The target is a protein from an unclassified Parcubacteria bacterium, annotated as containing the N-terminal domain of a type I restriction enzyme R protein.

Target sequence: MYNLQQTFQLTGFGIFDFSWVLNDKRDDSEDAQARARAKFYFELLEIYDYPPSRVEFDVIAPGRKIADIVVYSDSAHTKPFLVAQCREDWIRDEVFVVECSELMDMARAMQAAYCVCIAGSRRRIVRLADEEDLRVLPAWQG

The binder is a nanobody (VHH), numbered sequentially along its chain rather than by an antibody scheme.

Starting design: QVQLVESGGGLVQAGGSLRLSCAASGSISSYLVVGWYRQAPGKQRELVAAIKISGRTKYADSVKGRFTLSRDNAKNTVYLQMNSLKPEDTAVYYCNVYEGNNYWGQGTQVTVSS

Here is the predicted structure of the unmutated complex.
């Protein structure tokens, strides 16, 4: 089983040394979703500089739905900041569109500021206050 | 979908300087990571310098204090100022952008003679 967090701690170089590893060709294995989540988690920590203490996986949301990744604005995990779903790079475009719409509803119910839907190179990042599509998330400011 | 064009390579004597440029087709300030890698014959491609969306930079230990990464967002261009060049810096230098996928330029040759 792939342990991305432990690998980050051991290498010390972050994504700059991982760019060729993280940009793998299409992954059709049954672990593909787990790898997509690990890739986004890596981006949060190493590119956006979000503290690992603010990130939680498999969070139960209203309606008995599960959010893949939630980033909290507080270390006690009481104030969702960002809600994300990460899917396999091979899902159909119409599935991706539906997943993004459902995630937006979930993120609003959790009162998050941002919603992120990812399937390989396809990304949709939405600032929920004004429903603006963004190219990137804000970096962590401390 | 990102096109990258490197320039500025060439032949220079040890102790000299070169400035590499990389022009990007999109808005360079919105990419997750922008930077430079290099590859010498028979060696693996290695990181030289990179800047993250957060604004933080990282340099390879072998170039710290000699190389400086900068960018001009208005021109969508990133620069690598290389000072105090050594023969060991001889390599093909590649511009790189990461935004979920990696994009690479064609490379520009830097040769440092002693």

The target's site combines helical residues, including L22, K39, E43, E46, I47 and Y48, with strand residues R123 and I125 and loop residues such as D24, D49, S121, R135 and V136. All structures here are computed, and every effect on binding is predicted from them rather than measured. Each variant is built on the working design, the best so far. Substitutions always refer to the binder.

## Variant 1: Y31M/L32Y

Relative to the starting design, Y31M/L32Y sharply lowers predicted affinity. In the binder's CDR1, Y31 only grazes target R135, while L32 nestles against target I47, Y48 and V136. Tyrosine may be too bulky for that hydrophobic patch, but the variant has no reliable pose in which to check this. The starting design stays.

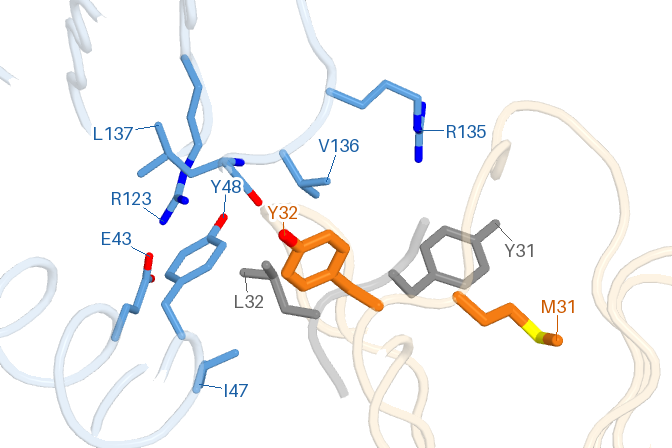
Y31M/L32Y laid onto the earlier pose near target I47, Y48, R135 and V136, with old side chains gray, new ones orange and target residues blue. The close-ups each come from a single predicted structure, whose polar contacts are dashed; some don't hold up in repeat predictions, and the text doesn't count them.

## Variant 2: E99Q/G100Y

With E99Q/G100Y in CDR3, predicted binding goes up. Q99 gives up the salt bridge that E99 makes with target R135. Y100 keeps glycine's backbone hydrogen bond to target K39, while also resting against E43 and R123 and hydrogen bonding to Y48 and the R135 backbone. A ring tipped with a hydroxyl can both fill space and reach polar partners, which plausibly outweighs the lost charge pair. Both substitutions enter the working design.

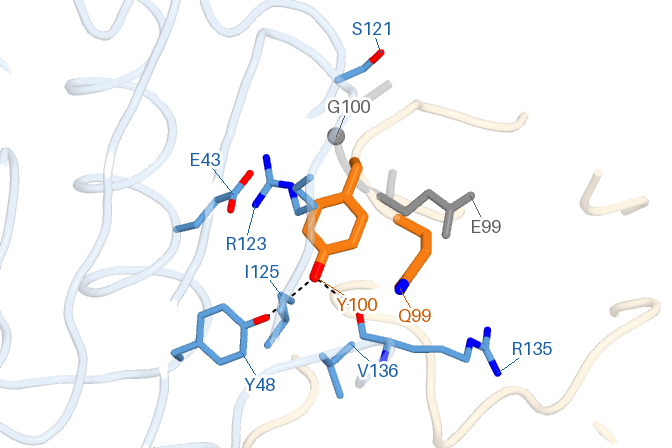
E99Q/G100Y beside target E43, Y48, R123 and R135.

## Variant 3: Y31W/K52R

If the binder acquires Y31W/K52R, the complex is expected to be less stable. W31, like Y31, only brushes target R135. In CDR2, R52 retains lysine's contacts with target I47 and the E46 backbone, but lacks its salt bridge to D49 in this model. That loss may contribute, though neither substitution is tested alone, and neither is kept.

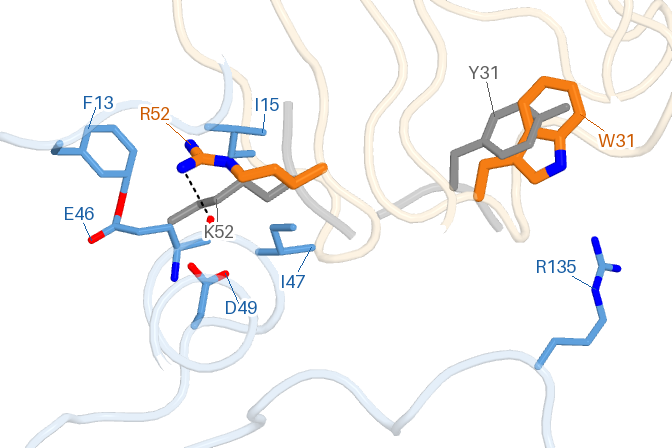
Y31W/K52R with target E46, I47, D49 and R135.

## Variant 4: S30D/T57I/N101R

Against the working design, S30D/T57I/N101R raises predicted affinity. In CDR1, D30 turns serine's hydrogen bond with target R135 into a salt bridge, again giving that arginine an acidic partner. Position 57 in CDR2 makes no lasting contact before or after, and R101 in CDR3 only skims the target. Nearby, binder Y98 and N102 gain contacts with target L22, and Y100 with S121. The salt bridge is an appealing explanation, but the three substitutions share the credit and all carry forward.

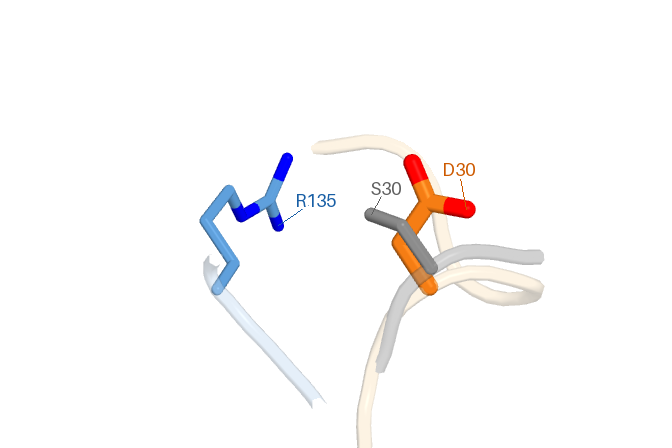
S30D next to target R135.

## Variant 5: R56Y/Y100L/R101E

R56Y/Y100L/R101E brings modelled binding down. Y56 in CDR2 loses arginine's salt bridge to target D49, and E101 has no lasting contact. L100 still lies against target R123, but without a hydroxyl it loses tyrosine's hydrogen bonds to Y48 and the R135 backbone. Binder N102 also lets go of target L22 and D24. A looser CDR3 probably contributes, and the variant is dropped.

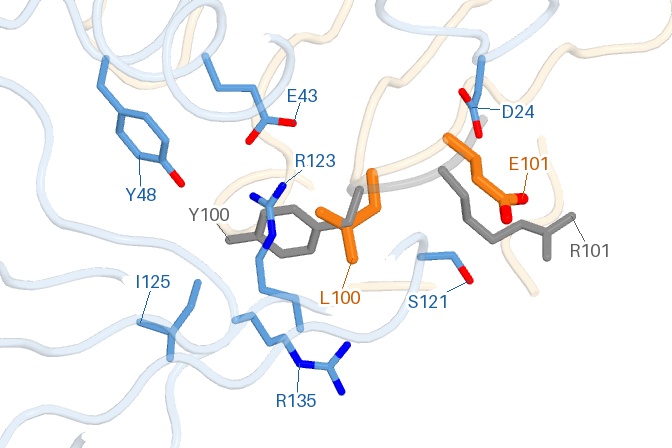
Y100L/R101E near target D24, Y48, S121, R123 and R135.

## Variant 6: S54G/R56K

Once the binder carries S54G/R56K, the complex is predicted to be more stable. Both CDR2 positions give up interactions with target D49: S54 a hydrogen bond and R56 a salt bridge. G54 now just brushes target A139, and K56 is only in light contact with D49. The contacts do not explain the gain, though glycine might let the loop settle more comfortably. Both substitutions join the working design.

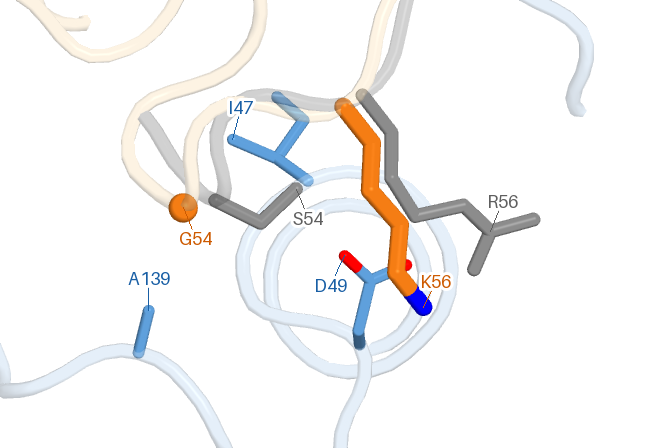
S54G/R56K beside target I47, D49 and A139.

## Variant 7: L32W/I53D/N102R

Measured against the working design's prediction, L32W/I53D/N102R lowers computed affinity greatly. No dependable pose emerges, so only the old contacts can guide us. Binder L32 and I53 (CDR2) together cover target Y48 and V136, where a large ring might crowd the surface and an aspartate would be costly to bury. N102 in CDR3 hydrogen bonds to target D24 and the L22 backbone, an arrangement that a long arginine may not reproduce. Nothing is retained.

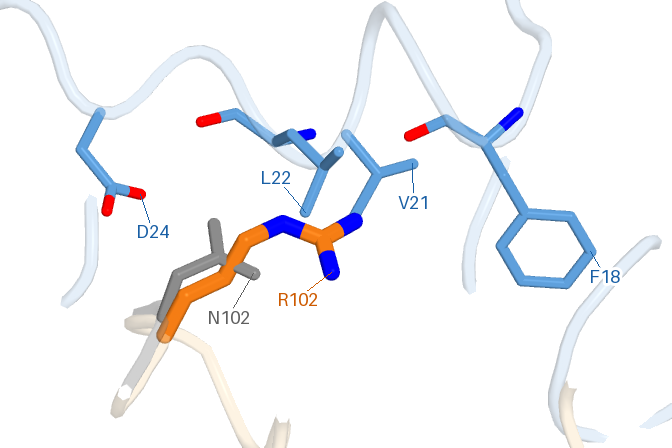
N102R laid onto the earlier pose near target F18, V21, L22 and D24.

## Variant 8: G54N/Y98G

With G54N/Y98G, predicted binding falls. In CDR3, Y98 lies against target V21, K39, E43 and I47 and hydrogen bonds to E43, whereas G98 merely grazes L22. The binder shifts, taking L32 off target I47 and I53 off V136. N54 restores a hydrogen bond to target D49, but apparently cannot make up for the missing ring. The working design stands.

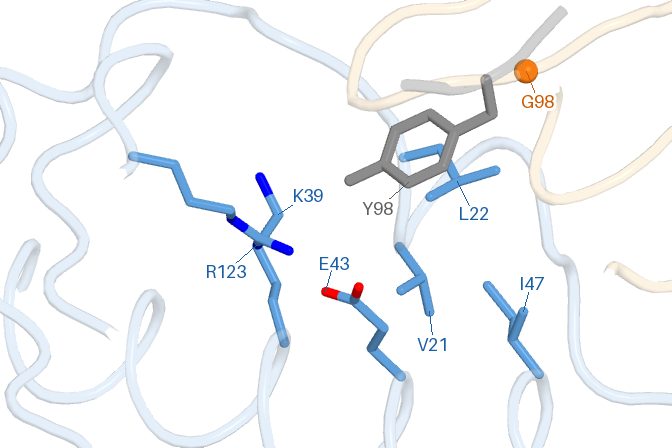
Y98G among target V21, L22, K39, E43 and I47.

## Variant 9: K52R/Y100L/N102W

Given K52R/Y100L/N102W, the complex is expected to be far less stable. Here R52 keeps the salt bridge to target D49, so arginine does not necessarily break it. L100 again loses the hydrogen bonds to target Y48 and the R135 backbone, and W102 trades asparagine's contacts with L22 and D24 for packing against I15 and F16. The greasier side chains seem a poor exchange for well-placed polar groups, and the variant is set aside.

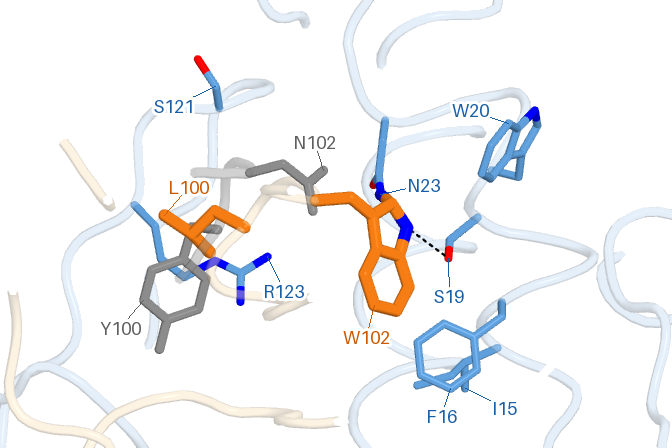
Y100L/N102W with target I15, F16, S121 and R123.

## Variant 10: Y31D/I53W/Y100F

Compared with the working design, Y31D/I53W/Y100F cuts predicted affinity steeply. Phenylalanine at 100 keeps the ring but lacks the hydroxyl for bonding to target Y48. W53 brings bulk to where isoleucine meets target Y48 and V136, and D31 replaces a residue that hardly reaches R135. With no trustworthy pose, this cannot be read as a clean test of the hydroxyl. None of the three is kept.

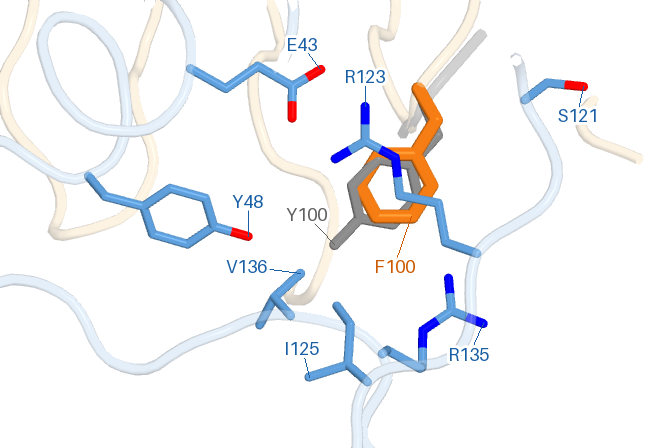
Y100F near target E43, Y48, R123 and R135.

## Variant 11: V33W/G54L

V33W/G54L leaves modelled binding about flat. In CDR1, V33 contacts target F18 and I47, while W33 contacts L22 and I47. L54 leans on target Y48 and A139, and binder K58 gains a salt bridge to E46. However, binder L32 loses target V136, Y98 loses K39, and Q99 loses a hydrogen bond it has picked up to the R135 backbone. Gains and losses may cancel, and the working design is unchanged.

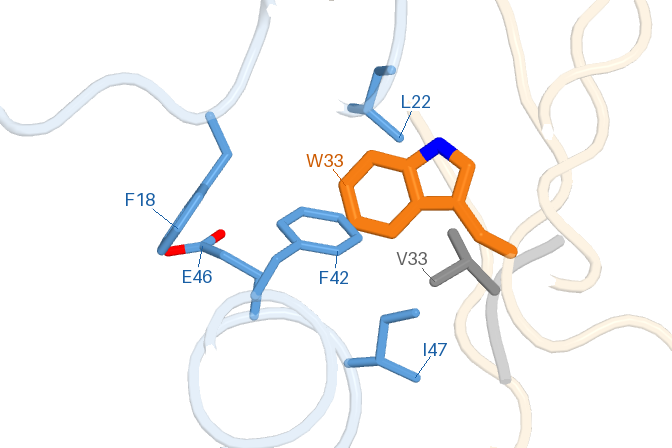
V33W beside target F18, L22, F42 and I47.

## Variant 12: Y31L/Y98P/Y100N

Should the binder take on Y31L/Y98P/Y100N, the predicted complex becomes much less stable. L31 has no lasting contact, and the binder moves: P98 sits against target F18 and S19, and N100 makes a backbone hydrogen bond with L22. The contacts that both tyrosines make around target K39 and E43 are gone, suggesting that these rings help fix the binder's position. The variant is discarded.

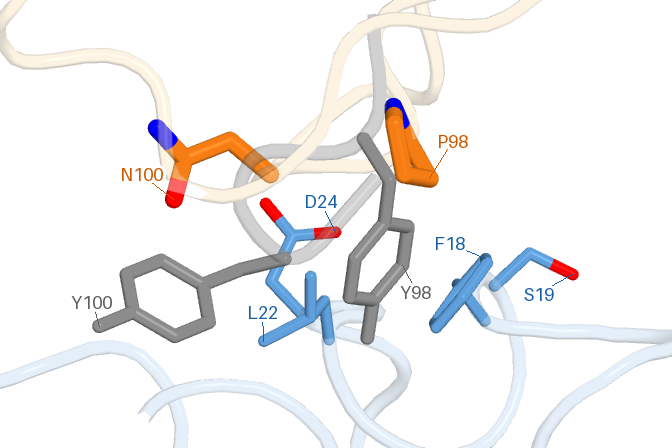
Y98P/Y100N near target F18, S19, L22 and D24, with the old binder laid onto the new pose.

## Variant 13: D30E/R101E

Taking the working design as baseline, D30E/R101E keeps predicted affinity roughly level. E30 preserves the salt bridge to target R135, so either acid seems to serve. E101 hydrogen bonds to target S121, which R101 only skims, but binder Y100 loses its hydrogen bond to Y48 and N102 its bond to the L22 backbone. Evidently these bonds can be traded for others in some settings. The working design keeps D30 and R101.

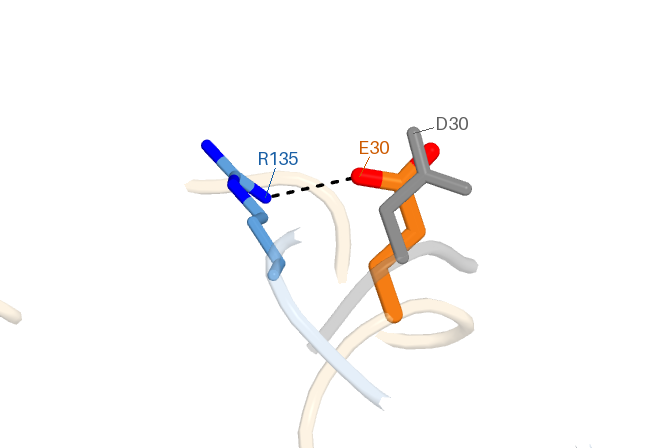
D30E next to target R135.

## Variant 14: Y98V/Y100R

With Y98V/Y100R, computed binding drops sharply. The pose shifts, and V98 touches target L22 in place of tyrosine's broad contact around E43. R100 loses the Y100 contacts and brings its positive charge close to target R135. Lost packing and charge repulsion could both contribute. Neither substitution carries forward.

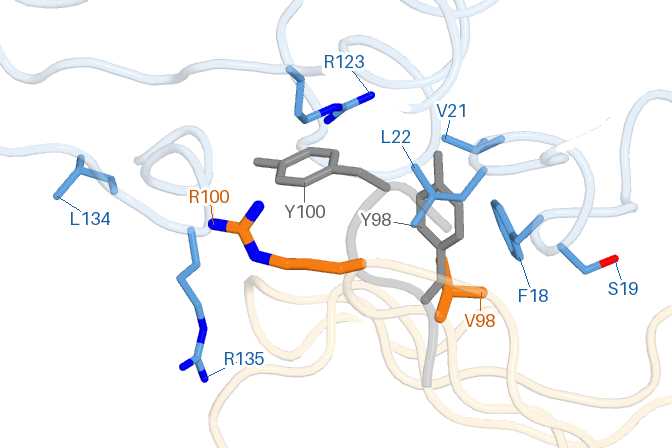
Y98V/Y100R with target F18, L22, R123 and R135.

## Variant 15: K52Y/N102R

If the binder adopts K52Y/N102R, the complex is predicted to be much less stable. Y52 packs against target E46 and I47 and hydrogen bonds to E46, but has no charge to pair with D49. R102 holds on to target L22 yet loses the hydrogen bond to D24, and binder Q99 releases the R135 backbone. New bonds from binder K56 and K58 to target E46 apparently do not compensate, so K52 and N102 stay.

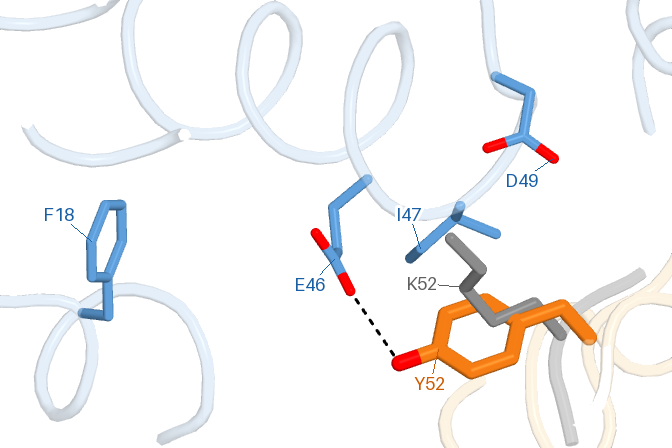
K52Y beside target E46, I47 and D49.

## Variant 16: Y31T/Y100R

Relative to the working design, Y31T/Y100R lowers predicted affinity. T31 grazes target R135 much as Y31 does. R100 rests against target R123 but makes none of tyrosine's hydrogen bonds, and binder N102 switches its backbone partner from target L22 to V21. Since position 31 contributes little contact, the loss of Y100 is the likelier cause. The variant is not kept.

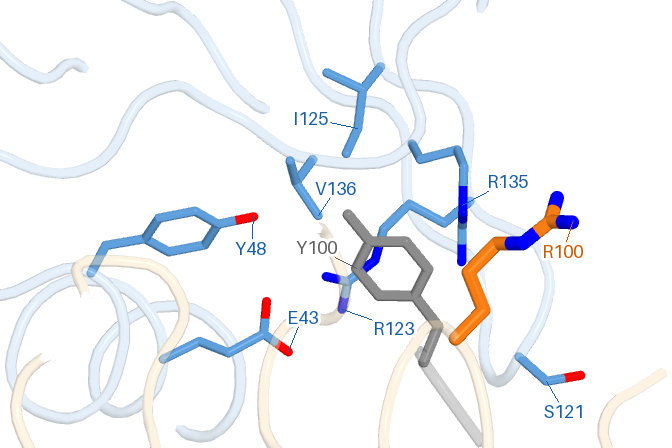
Y100R among target E43, Y48, R123 and R135.

## Variant 17: L32I/Y98V

L32I/Y98V sends predicted binding far down. Isoleucine branches closer to the backbone than leucine and may fit differently against target I47, Y48 and V136. Valine has neither the reach of Y98 nor its hydroxyl for target E43. No reliable pose is found to separate these effects, and the working design remains.

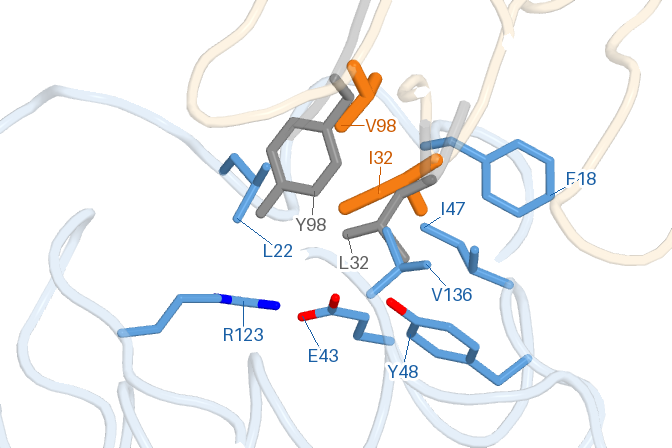
L32I/Y98V near target L22, E43, I47, Y48 and V136.

## What the predictions favor

The best design overall is variant 6, which carries S30D/S54G/R56K/T57I/E99Q/G100Y/N101R. It is predicted to bind far better than the starting design, with moderate confidence in the modelled interface.

Final design: QVQLVESGGGLVQAGGSLRLSCAASGSISDYLVVGWYRQAPGKQRELVAAIKIGGKIKYADSVKGRFTLSRDNAKNTVYLQMNSLKPEDTAVYYCNVYQYRNYWGQGTQVTVSS

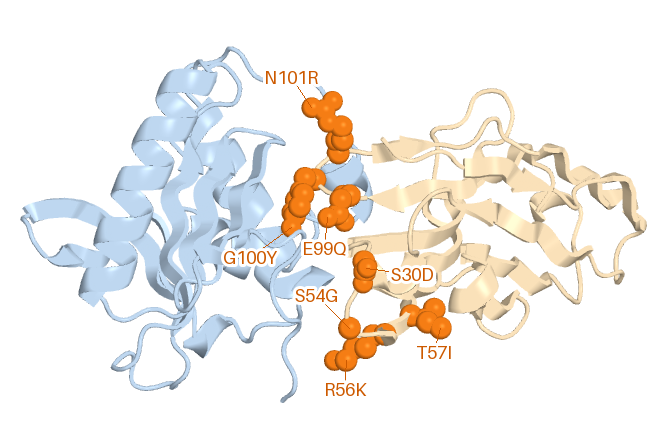
The whole final complex, with the target pale blue, the binder pale orange and side chains that differ from the start as orange spheres.

The predictions favor tyrosines at binder positions 98 and 100, where each combines packing with hydrogen bonding. Y98 covers target V21, K39, E43 and I47, while Y100 lies against E43 and R123 and bonds to Y48 and the backbones of K39, S121 and R135. Alongside them, the medium-sized hydrophobic residues L32 and I53 cover the target's patch around Y48 and V136.

Around this core, the models favor an acid at binder position 30 for target R135, lysine at 52 for D49 and the E46 backbone, and asparagine at 102 for D24 and the L22 backbone. Binder positions 33, 54 and 101 appear more tolerant, and extra bonds to target D49 from 54 and 56 seem unnecessary.

The predictions argue against smaller or aliphatic replacements for either tyrosine, a positive charge at 100 near target R123 and R135, bulky rings at 32 or 53, and a charge at 53. Because every substitution is tested in combination, these preferences are inferences from recurring patterns.